Target, a DUF1330 domain-containing protein from Pseudomonadota: MAYLSVLAVTPTSEDWIPDYIGPANRLVAQYGGKYLARTSSHEQLEGPKDDAALRIVIEWPSKEAAVRFMNDPDYMPHLQARAEGSRSFHFLIEGKDDLA
Starting nanobody, with both chains numbered sequentially from their first residue: QVQLQESGGGLVQAGGSLRLSCAASGGTFRILTAAWFRQAPGKAREFAAGIFWSSGTTDYEDSVKGRFTISRDNAKNTMYLQMNSLKPEDTAVYYCAALIEYYDPVRGYPRQRVYWGKGTQVTVSS

Co-folded model of the target and the binder:
């Protein structure tokens, strides 16, 4: 059963970004994750204005994989850098339709 | 300023048990994710157990699975690590860490930060 990380990231500083991309790519893949989107190419169709520089969707094979990624000791310094250098939102949602 | 404080470490014989606590305090905040890490002498710090705070979803390093249980108490902003069937190889300094959302009055919007405790020594003697 797939789980999805859904993120919106707006950098407040940019110096951490080049050093973040490689480890993020590697560690997401290490835990079986796959970037379905990581892009500035997005459009808000409804609601109060909600700016973000990037919107990201990562597919995980399980919710436990997402836990391990978020707590991987090699990822933690990069998580810290993104948390301090951006306004970020991150939801983990189950890839299912409860109303089908 | 948010702070994490570990407690419950100590000396225990092999096969014994300890329960570690990690309490978050300091202002208005919300814990997002939390974990226990450990560092044995001369070794890199390693993940032991983690939890997503809202859902209670957990996972464990293979070497502790079945022996350690992470849990949390939302009302107390505290997480726990129950360590059973302890082995000499479990000897390490144990650290709690958490991704925490707090309000920054200077910026006027919530911010997120990874916080670490100071660590608590666990020593398992044979």
């Amino acid at each position: 059963m797939a789980y999805l990380s859904v993120l919106a990231v707006t950098p407040t500083s940019e110096d951490w970004i080049p050093d973040y991309i490689g480890p993020a790519n590697r560690l997401v893949a290490q835990y079986g994750g796959k970037y379905l989107a990581r892009t500035s190419s997005h459009e808000q169709l409804e609601g109060p204005k909600d700016d973000a520089a990037l919107r990201i969707v990562i597919e995980w094979p399980s919710k436990e994989a997402a836990v391990r990624f978020m707590n991987d000791p090699d990822y933690m310094p990069h998580l810290q850098a993104r948390a301090e250098g951006s306004r970020s939102f991150h939801f983990l949602i189950e890839g299912k339709d409860d109303l089908a | 300023q948010v702070q994490l404080q570990e407690s419950g470490g100590g000396l225990v014989q092999a096969g014994g048990s300890l329960r570690l606590s990690c309490a978050a305090s300091g202002g208005t905040f919300r814990i997002l994710t939390a974990a226990w890490f450990r560092q044995a002498p001369g070794k890199a710090r390693e993940f032991a157990a983690g939890i997503f705070w809202s859902s209670g979803t957990t996972d464990y390093e293979d070497s502790v699975k079945g022996r350690f249980t992470i849990s949390r108490d939302n009302a107390k902003n505290t997480m726990y690590l129950q360590m059973n069937s302890l082995k000499p190889e479990d000897t390490a300094v144990y650290y709690c860490a958490a991704l925490i959302e707090y309000y920054d009055p200077v910026r006027g919007y919530p911010r997120q930060r990874v916080y670490w405790g100071k660590g608590t020594q666990v020593t398992v003697s044979s």
Every structure and every effect on binding described here is computed by a model, and none of it is a laboratory result.

What happens when the starting nanobody, which serves as the first working design, takes the single substitution L99W in its CDR3 loop? It becomes a far poorer predicted binder, so L99 stays. In the working design, L99 rests against L79, an oily residue on one of the target's helices. With tryptophan there, the model no longer settles on a placement it can trust, so no new contacts can be read. Size is a likely reason: tryptophan is also oily, but it is much bulkier than leucine, and the space beside L79 may not take it.

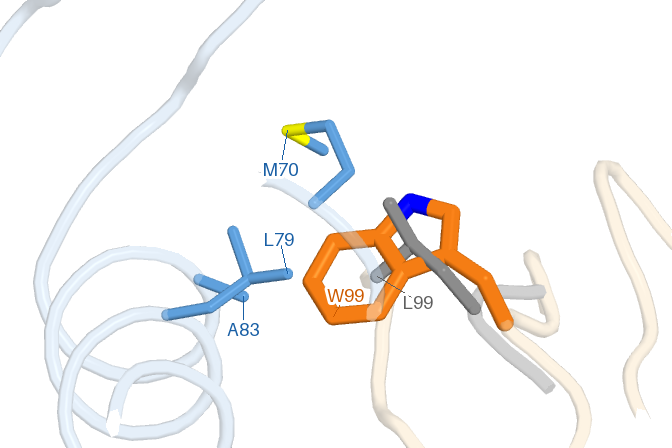
Close-up of L99W, with the old side chain in gray, the new one in orange and the target's M70, L79 and A83 in blue. The close-ups each come from a single predicted structure, whose polar contacts are dashed; the text counts only contacts that most of the models share.

Further along CDR3, what does V114I do, a substitution that adds a single carbon to an oily side chain? It gives a better predicted binder, and I114 is carried forward in the new working design. V114 already lies against the target's L79 and Q80, and its backbone hydrogen-bonds to Q80. I114 keeps all of that and also reaches the target's M76. The slightly larger side chain probably covers more of this greasy patch, while the backbone bond is undisturbed.

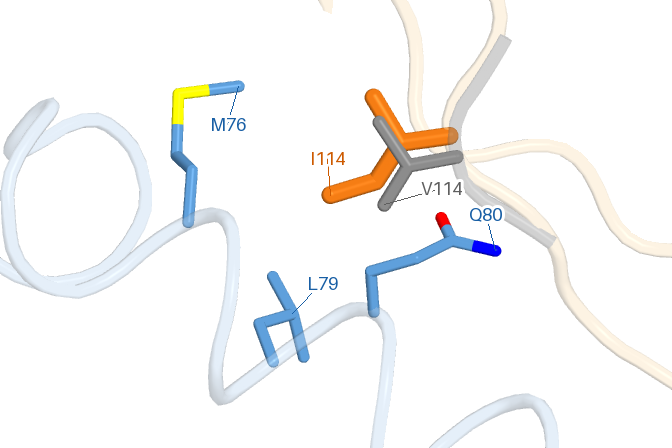
Close-up of V114I, showing the target's M76, L79 and Q80.

Can three substitutions be made together, F52L in CDR2 with Q112D and R113K in CDR3? The trio is predicted to bind about as well as the working design, so it is not adopted. F52 spreads over the target's A66, V67, M70 and L92, whereas the smaller L52 keeps only V67. Q112 gives up its side-chain hydrogen bond to the backbone of S88, and K113 has only a faint contact with Q80 where R113 had a salt bridge with E84. So many lost contacts would suggest a weaker binder, and the contacts do not explain why the prediction holds level.

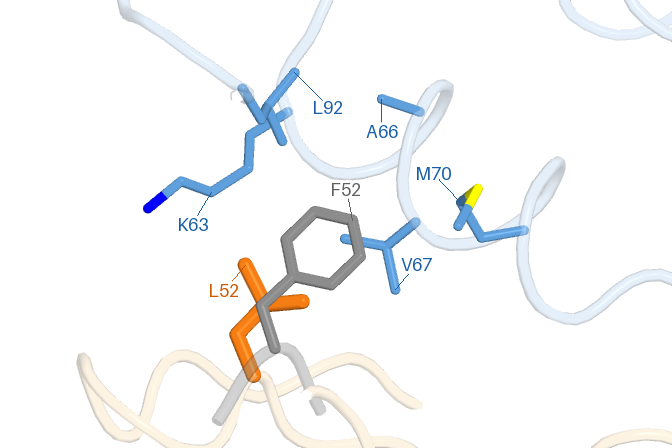
Close-up of F52L, showing the target's K63, A66, V67, M70 and L92.

What if two neighboring polar residues of CDR3 turn oily, through R111I and Q112V? This round brings a large predicted loss, and both residues are kept as they were. In the working design, the side chains of R111 and Q112 hydrogen-bond to the target's backbone, at E84 and S88 respectively. The altered nanobody has no reliably predicted position on the target. Isoleucine and valine side chains cannot form hydrogen bonds, which may be why the pair fails, though the round cannot say which of the two matters more.

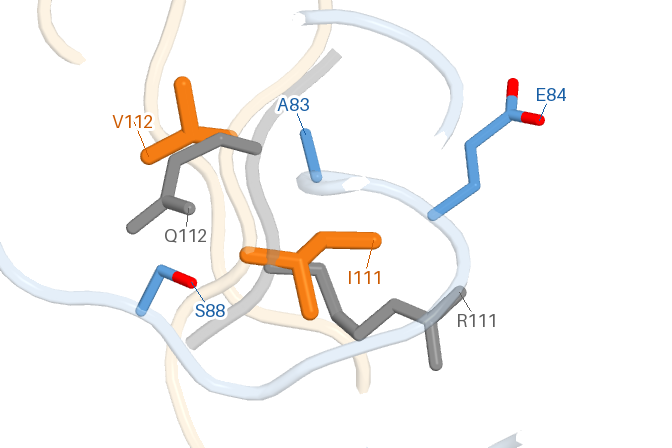
Close-up of R111I and Q112V, showing the target's A83, E84 and S88.

How does position 114 respond to a polar side chain, with I114N as the only substitution? It is predicted to bind much more weakly, and I114 remains. Before the change, I114 sits against the target's M76, L79 and Q80, with its backbone bonded to Q80. Afterward the predicted placement is too uncertain to interpret. Because nothing else changes, the loss belongs to this substitution. The likely reason is polarity: asparagine is a poor match for a surface built largely from methionine and leucine.

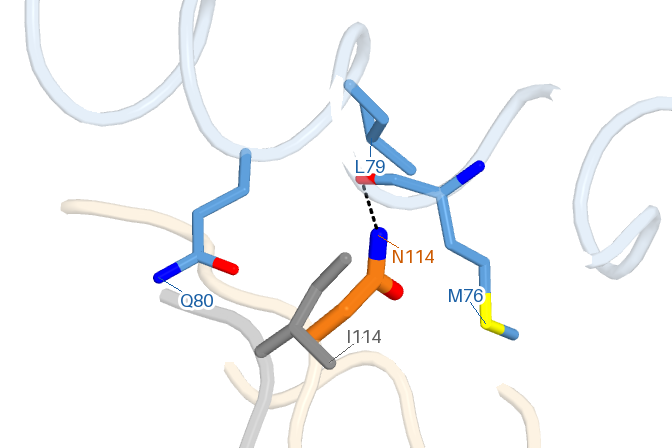
Close-up of I114N, showing the target's M76, L79 and Q80.

In CDR2, what follows from T57L and D59F, which swap a polar and a charged residue for two oily ones? The pair is predicted to bind about as tightly as the working design, no more, and is left out. T57 had lain against the target's K63 and V67, but L57 only grazes K63. D59 had formed a salt bridge with the target's R68, and F59 instead leans on V67. Meanwhile the binder's D62 picks up a salt bridge with R68, which may make up for the charge lost at 59.

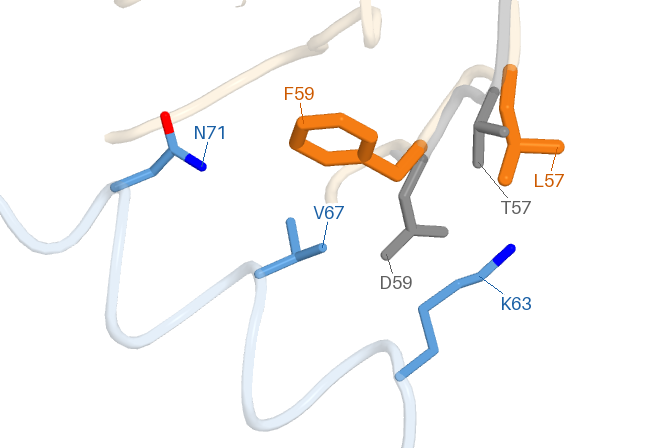
Close-up of T57L and D59F, with the old binder laid onto the new pose and the target's K63, V67 and N71 shown.

What becomes of the working design under F52K in CDR2 together with R113N and I114Y in CDR3? The combination is expected to hurt badly, and none of it is kept. It replaces F52, which covers the target's A66, V67, M70 and L92; R113, which pairs with E84; and I114, which nestles among M76, L79 and Q80. The model finds no dependable pose for the result. Placing lysine's charge among oily residues at 52 is a plausible cause, but the three substitutions cannot be told apart here.

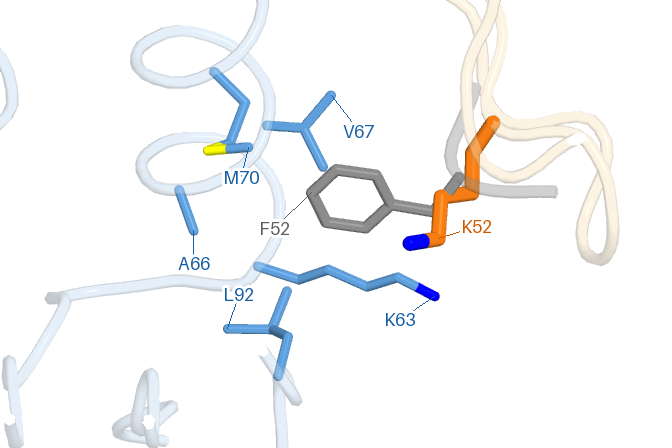
Close-up of F52K, showing the target's K63, A66, V67, M70 and L92.

And F52L with T57V, both in CDR2, plus R113K in CDR3? This set is a far poorer predicted binder, so the working design stands. The contacts at stake are those of F52 with the target's A66, V67, M70 and L92, of T57 with K63 and V67, and of R113 with E84. The new complex is not predicted clearly enough to show what replaces them. F52L and R113K held level earlier in the company of Q112D, yet T57V cannot simply be blamed, because Q112D is also absent here. The cause stays open.

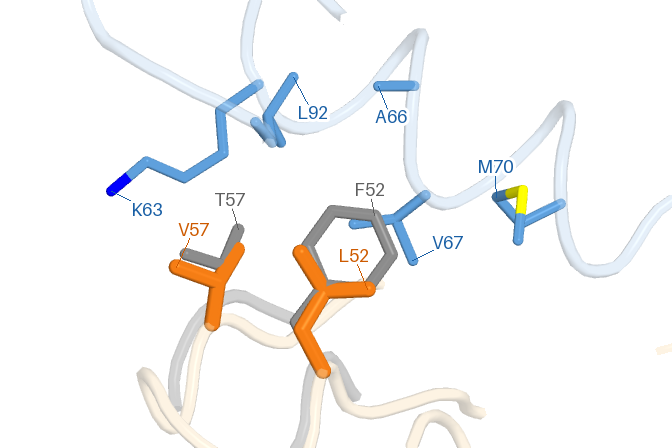
Close-up of F52L and T57V, showing the target's K63, A66, V67, M70 and L92.

What do two asparagines bring, T33N in CDR1 and D59N in CDR2? Together they make a better predicted binder, and both join the working design. On paper the contacts shrink. D59 touched the target's E64, V67 and R68 and formed a salt bridge with R68, while N59 keeps only V67. Position 33 goes from a faint touch on M70 to nothing steady, and F52 loses A66 and M70. The listed contacts therefore do not account for the gain, and it cannot be assigned to either asparagine alone.

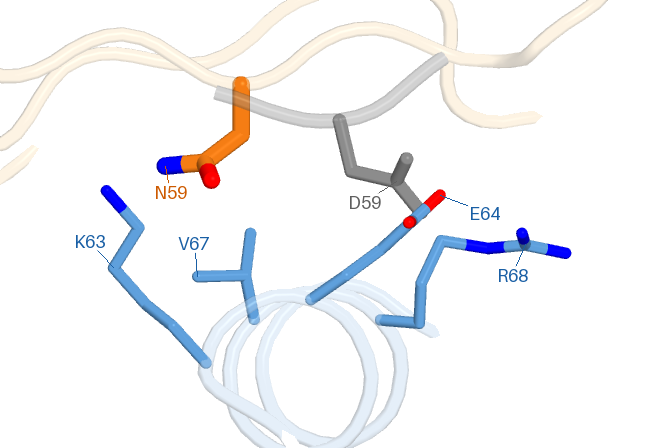
Close-up of D59N, showing the target's K63, E64, V67 and R68.

Next, how does the working design take F52L in CDR2 along with Y109F and Q112D in CDR3? The three together are predicted to bind more tightly, and all are carried forward. L52 holds on to the target's V67, the one contact F52 still had. Position 109 has no steady contact before or after, and position 112 moves from light touches on A83, E84 and S88 to light touches on Q80 and A83. Elsewhere, R113 loses its salt bridge with E84 while T57 gains a hydrogen bond to K63. That new bond may contribute, but the round does not single out any one substitution.

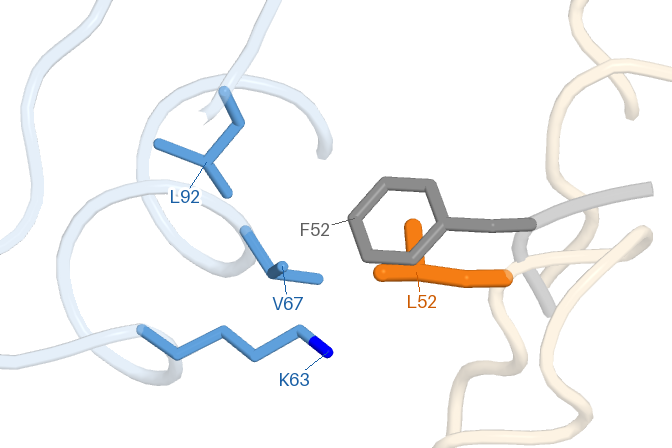
Close-up of F52L, showing the target's K63, V67 and L92.

Does the working design tolerate N33V in CDR1, T57V in CDR2 and D112Q in CDR3, the last restoring the original glutamine? The trio carries a large predicted loss and is dropped. N33 and D112 had only light contacts, with the target's N71 and with Q80 and A83, while T57 both hydrogen-bonds to K63 and rests on it. No trustworthy pose emerges after the change. Valine has no hydroxyl with which to keep the bond to K63, but whether that drives the loss is unclear with three residues altered.

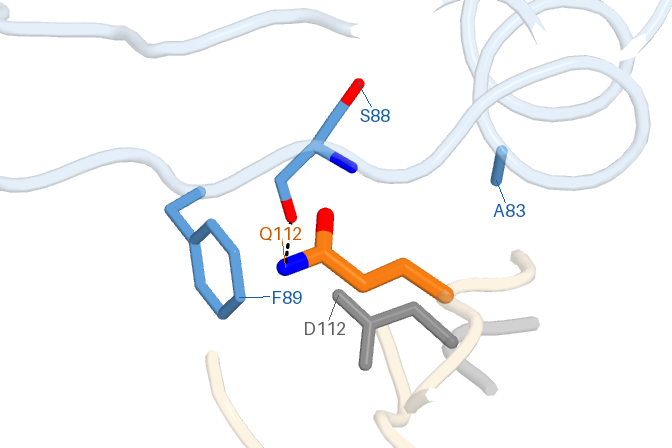
Close-up of D112Q, showing the target's A83, S88 and F89.

What if T57V is paired instead with two CDR3 substitutions, R107L and F109Y? The outcome is level, with predicted binding about equal to that of the working design, which is retained. V57 merely brushes the target's K63, without the hydrogen bond T57 made. R107 had a slight touch on E84, and L107 has no steady contact. Y109, by contrast, now lies against the target's R87, where F109 touched nothing consistently. That added contact may balance what is lost at 57.

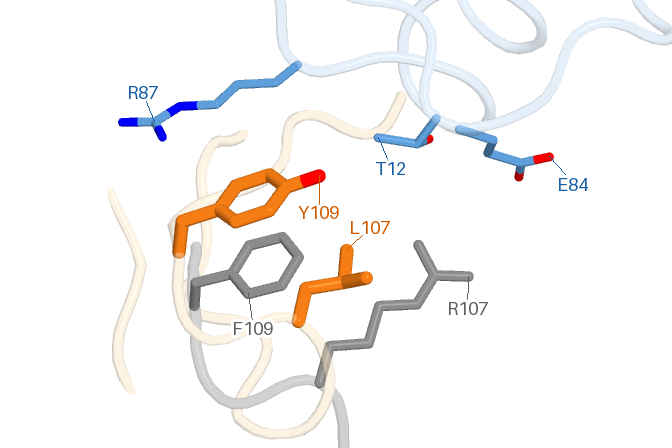
Close-up of R107L and F109Y, showing the target's T12, E84 and R87.

How does T57V fare beside N59D, which brings back the original aspartate, and L99Y in CDR3? This version is predicted to bind far more weakly, and it is rejected. The new contacts look respectable: V57 stays against the target's K63, D59 regains its salt bridge with R68, and Y99 rests on L79 and A83, where L99 had only a light touch on L79. The visible cost is at R111, whose side chain loses its hydrogen bond to the backbone of the target's E84. That loss may matter, but the contacts alone do not explain so large a drop.

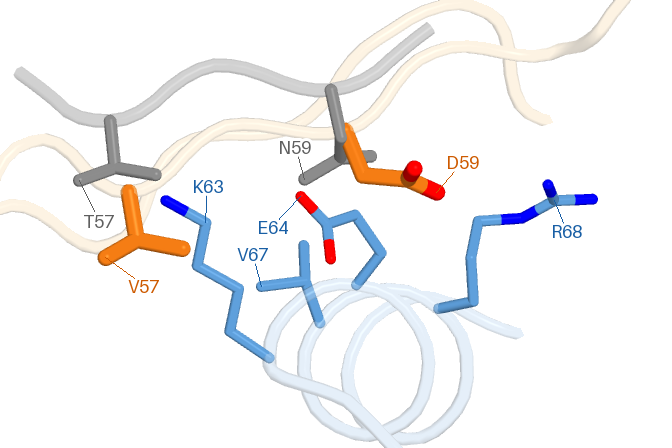
Close-up of T57V and N59D, showing the target's K63, E64, V67 and R68.

What comes of T57D in CDR2 combined with R113S and I114R in CDR3? A much poorer predicted binder, so the working design is unchanged. T57 had its hydrogen bond to the target's K63, R113 had light contacts with Q80 and E84, and I114 lay against M76, L79 and Q80. None of the replacements can be placed with confidence. A charged arginine facing M76 and L79 is the likeliest problem, although the other two substitutions may share in it.

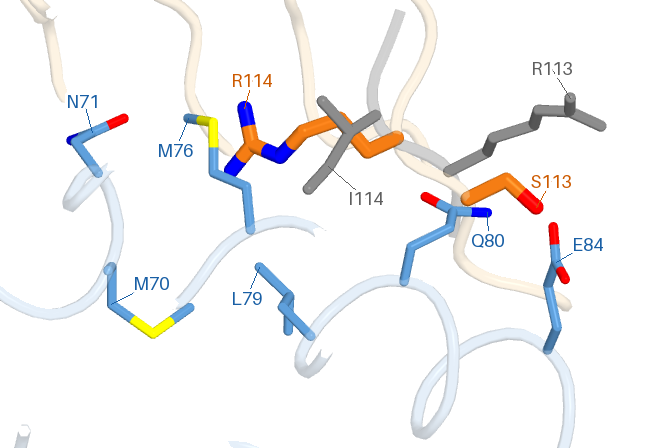
Close-up of R113S and I114R, showing the target's M70, N71, M76, L79, Q80 and E84.

Could T57N and N59R in CDR2 work alongside R111K in CDR3? They are expected to hurt, and severely, so all three are discarded. N59 had rested on the target's E64 and V67, T57 had bonded to K63, and the side chain of R111 had hydrogen-bonded to the backbone of A83 and E84. The model offers no firm pose in their place. One possible reason is charge: R59 would bring a positive group close to the target's own positive K63 and R68. The round does not separate this from the effects of the other two.

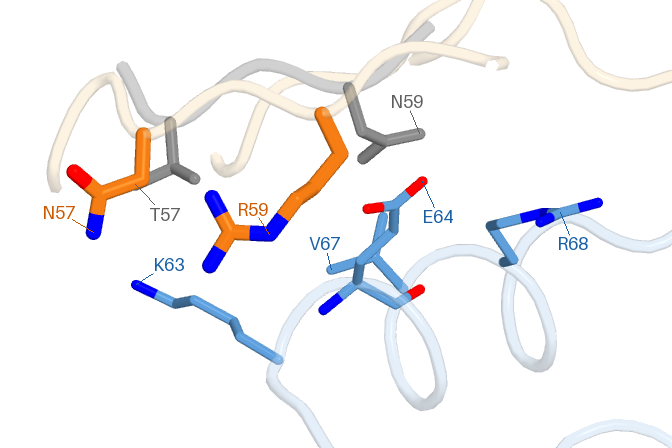
Close-up of T57N and N59R, showing the target's K63, E64, V67 and R68.

What do L52F, a return to the original phenylalanine in CDR2, and D112P in CDR3 do together? The result is a large predicted loss, and neither is kept. L52 had been resting on the target's V67, and D112 had only grazed Q80 and A83. Once both change, the binder's position can no longer be predicted reliably. Phenylalanine served at 52 in earlier working designs, so it is not unworkable in itself, and the contacts do not show which substitution is at fault.

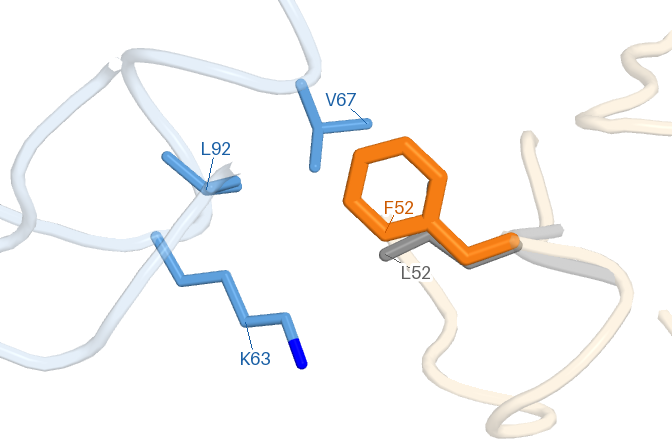
Close-up of L52F, showing the target's K63, V67 and L92.

Which design, then, comes out best? It is the one carrying T33N, F52L, D59N, Y109F, Q112D and V114I, and it is predicted to bind far more tightly than the starting nanobody.

Best design: QVQLQESGGGLVQAGGSLRLSCAASGGTFRILNAAWFRQAPGKAREFAAGILWSSGTTNYEDSVKGRFTISRDNAKNTMYLQMNSLKPEDTAVYYCAALIEYYDPVRGFPRDRIYWGKGTQVTVSS

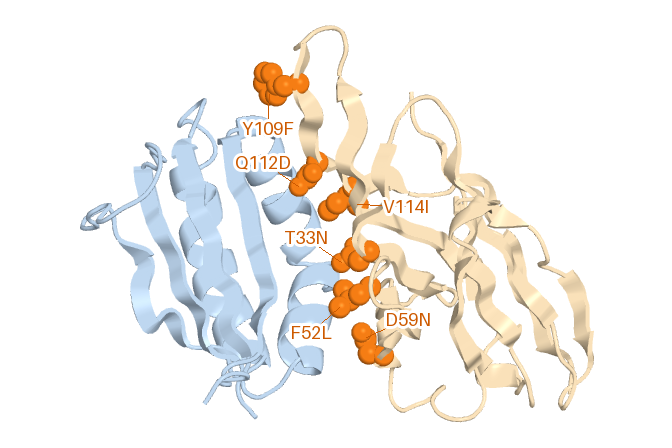
The whole final complex, with the target in pale blue, the binder in pale orange and the side chains that differ from the start as orange spheres.

What does this target want from a binder? The predictions favor an oily CDR3 residue at 114, set against the target's M76, L79 and Q80. Isoleucine improves on valine there, and asparagine alone is costly; tyrosine and arginine appear only in losing groups. Position 99 favors leucine, since tryptophan alone hurts badly and tyrosine came with a loss. Arginine at 111, whose side chain bonds to the backbone of A83 and E84, also seems worth keeping, though its replacements were never tried alone.

In CDR2, an oily residue at 52 suits V67, with leucine or phenylalanine both usable and lysine seen only in a loss. Threonine at 57 can bond to K63, while valine there gives mixed results. Position 59 accepts asparagine, aspartate or phenylalanine in at least some settings, but arginine near K63 and R68 looks risky. The salt bridge from R113 to E84 appears dispensable, as the best design lacks it. Around these loops, the framework residues F37, F47 and W116 lean on the target's helix residues and nearby P73, and E61 pairs with R68; none of the four was varied, so their importance is inferred from contacts alone.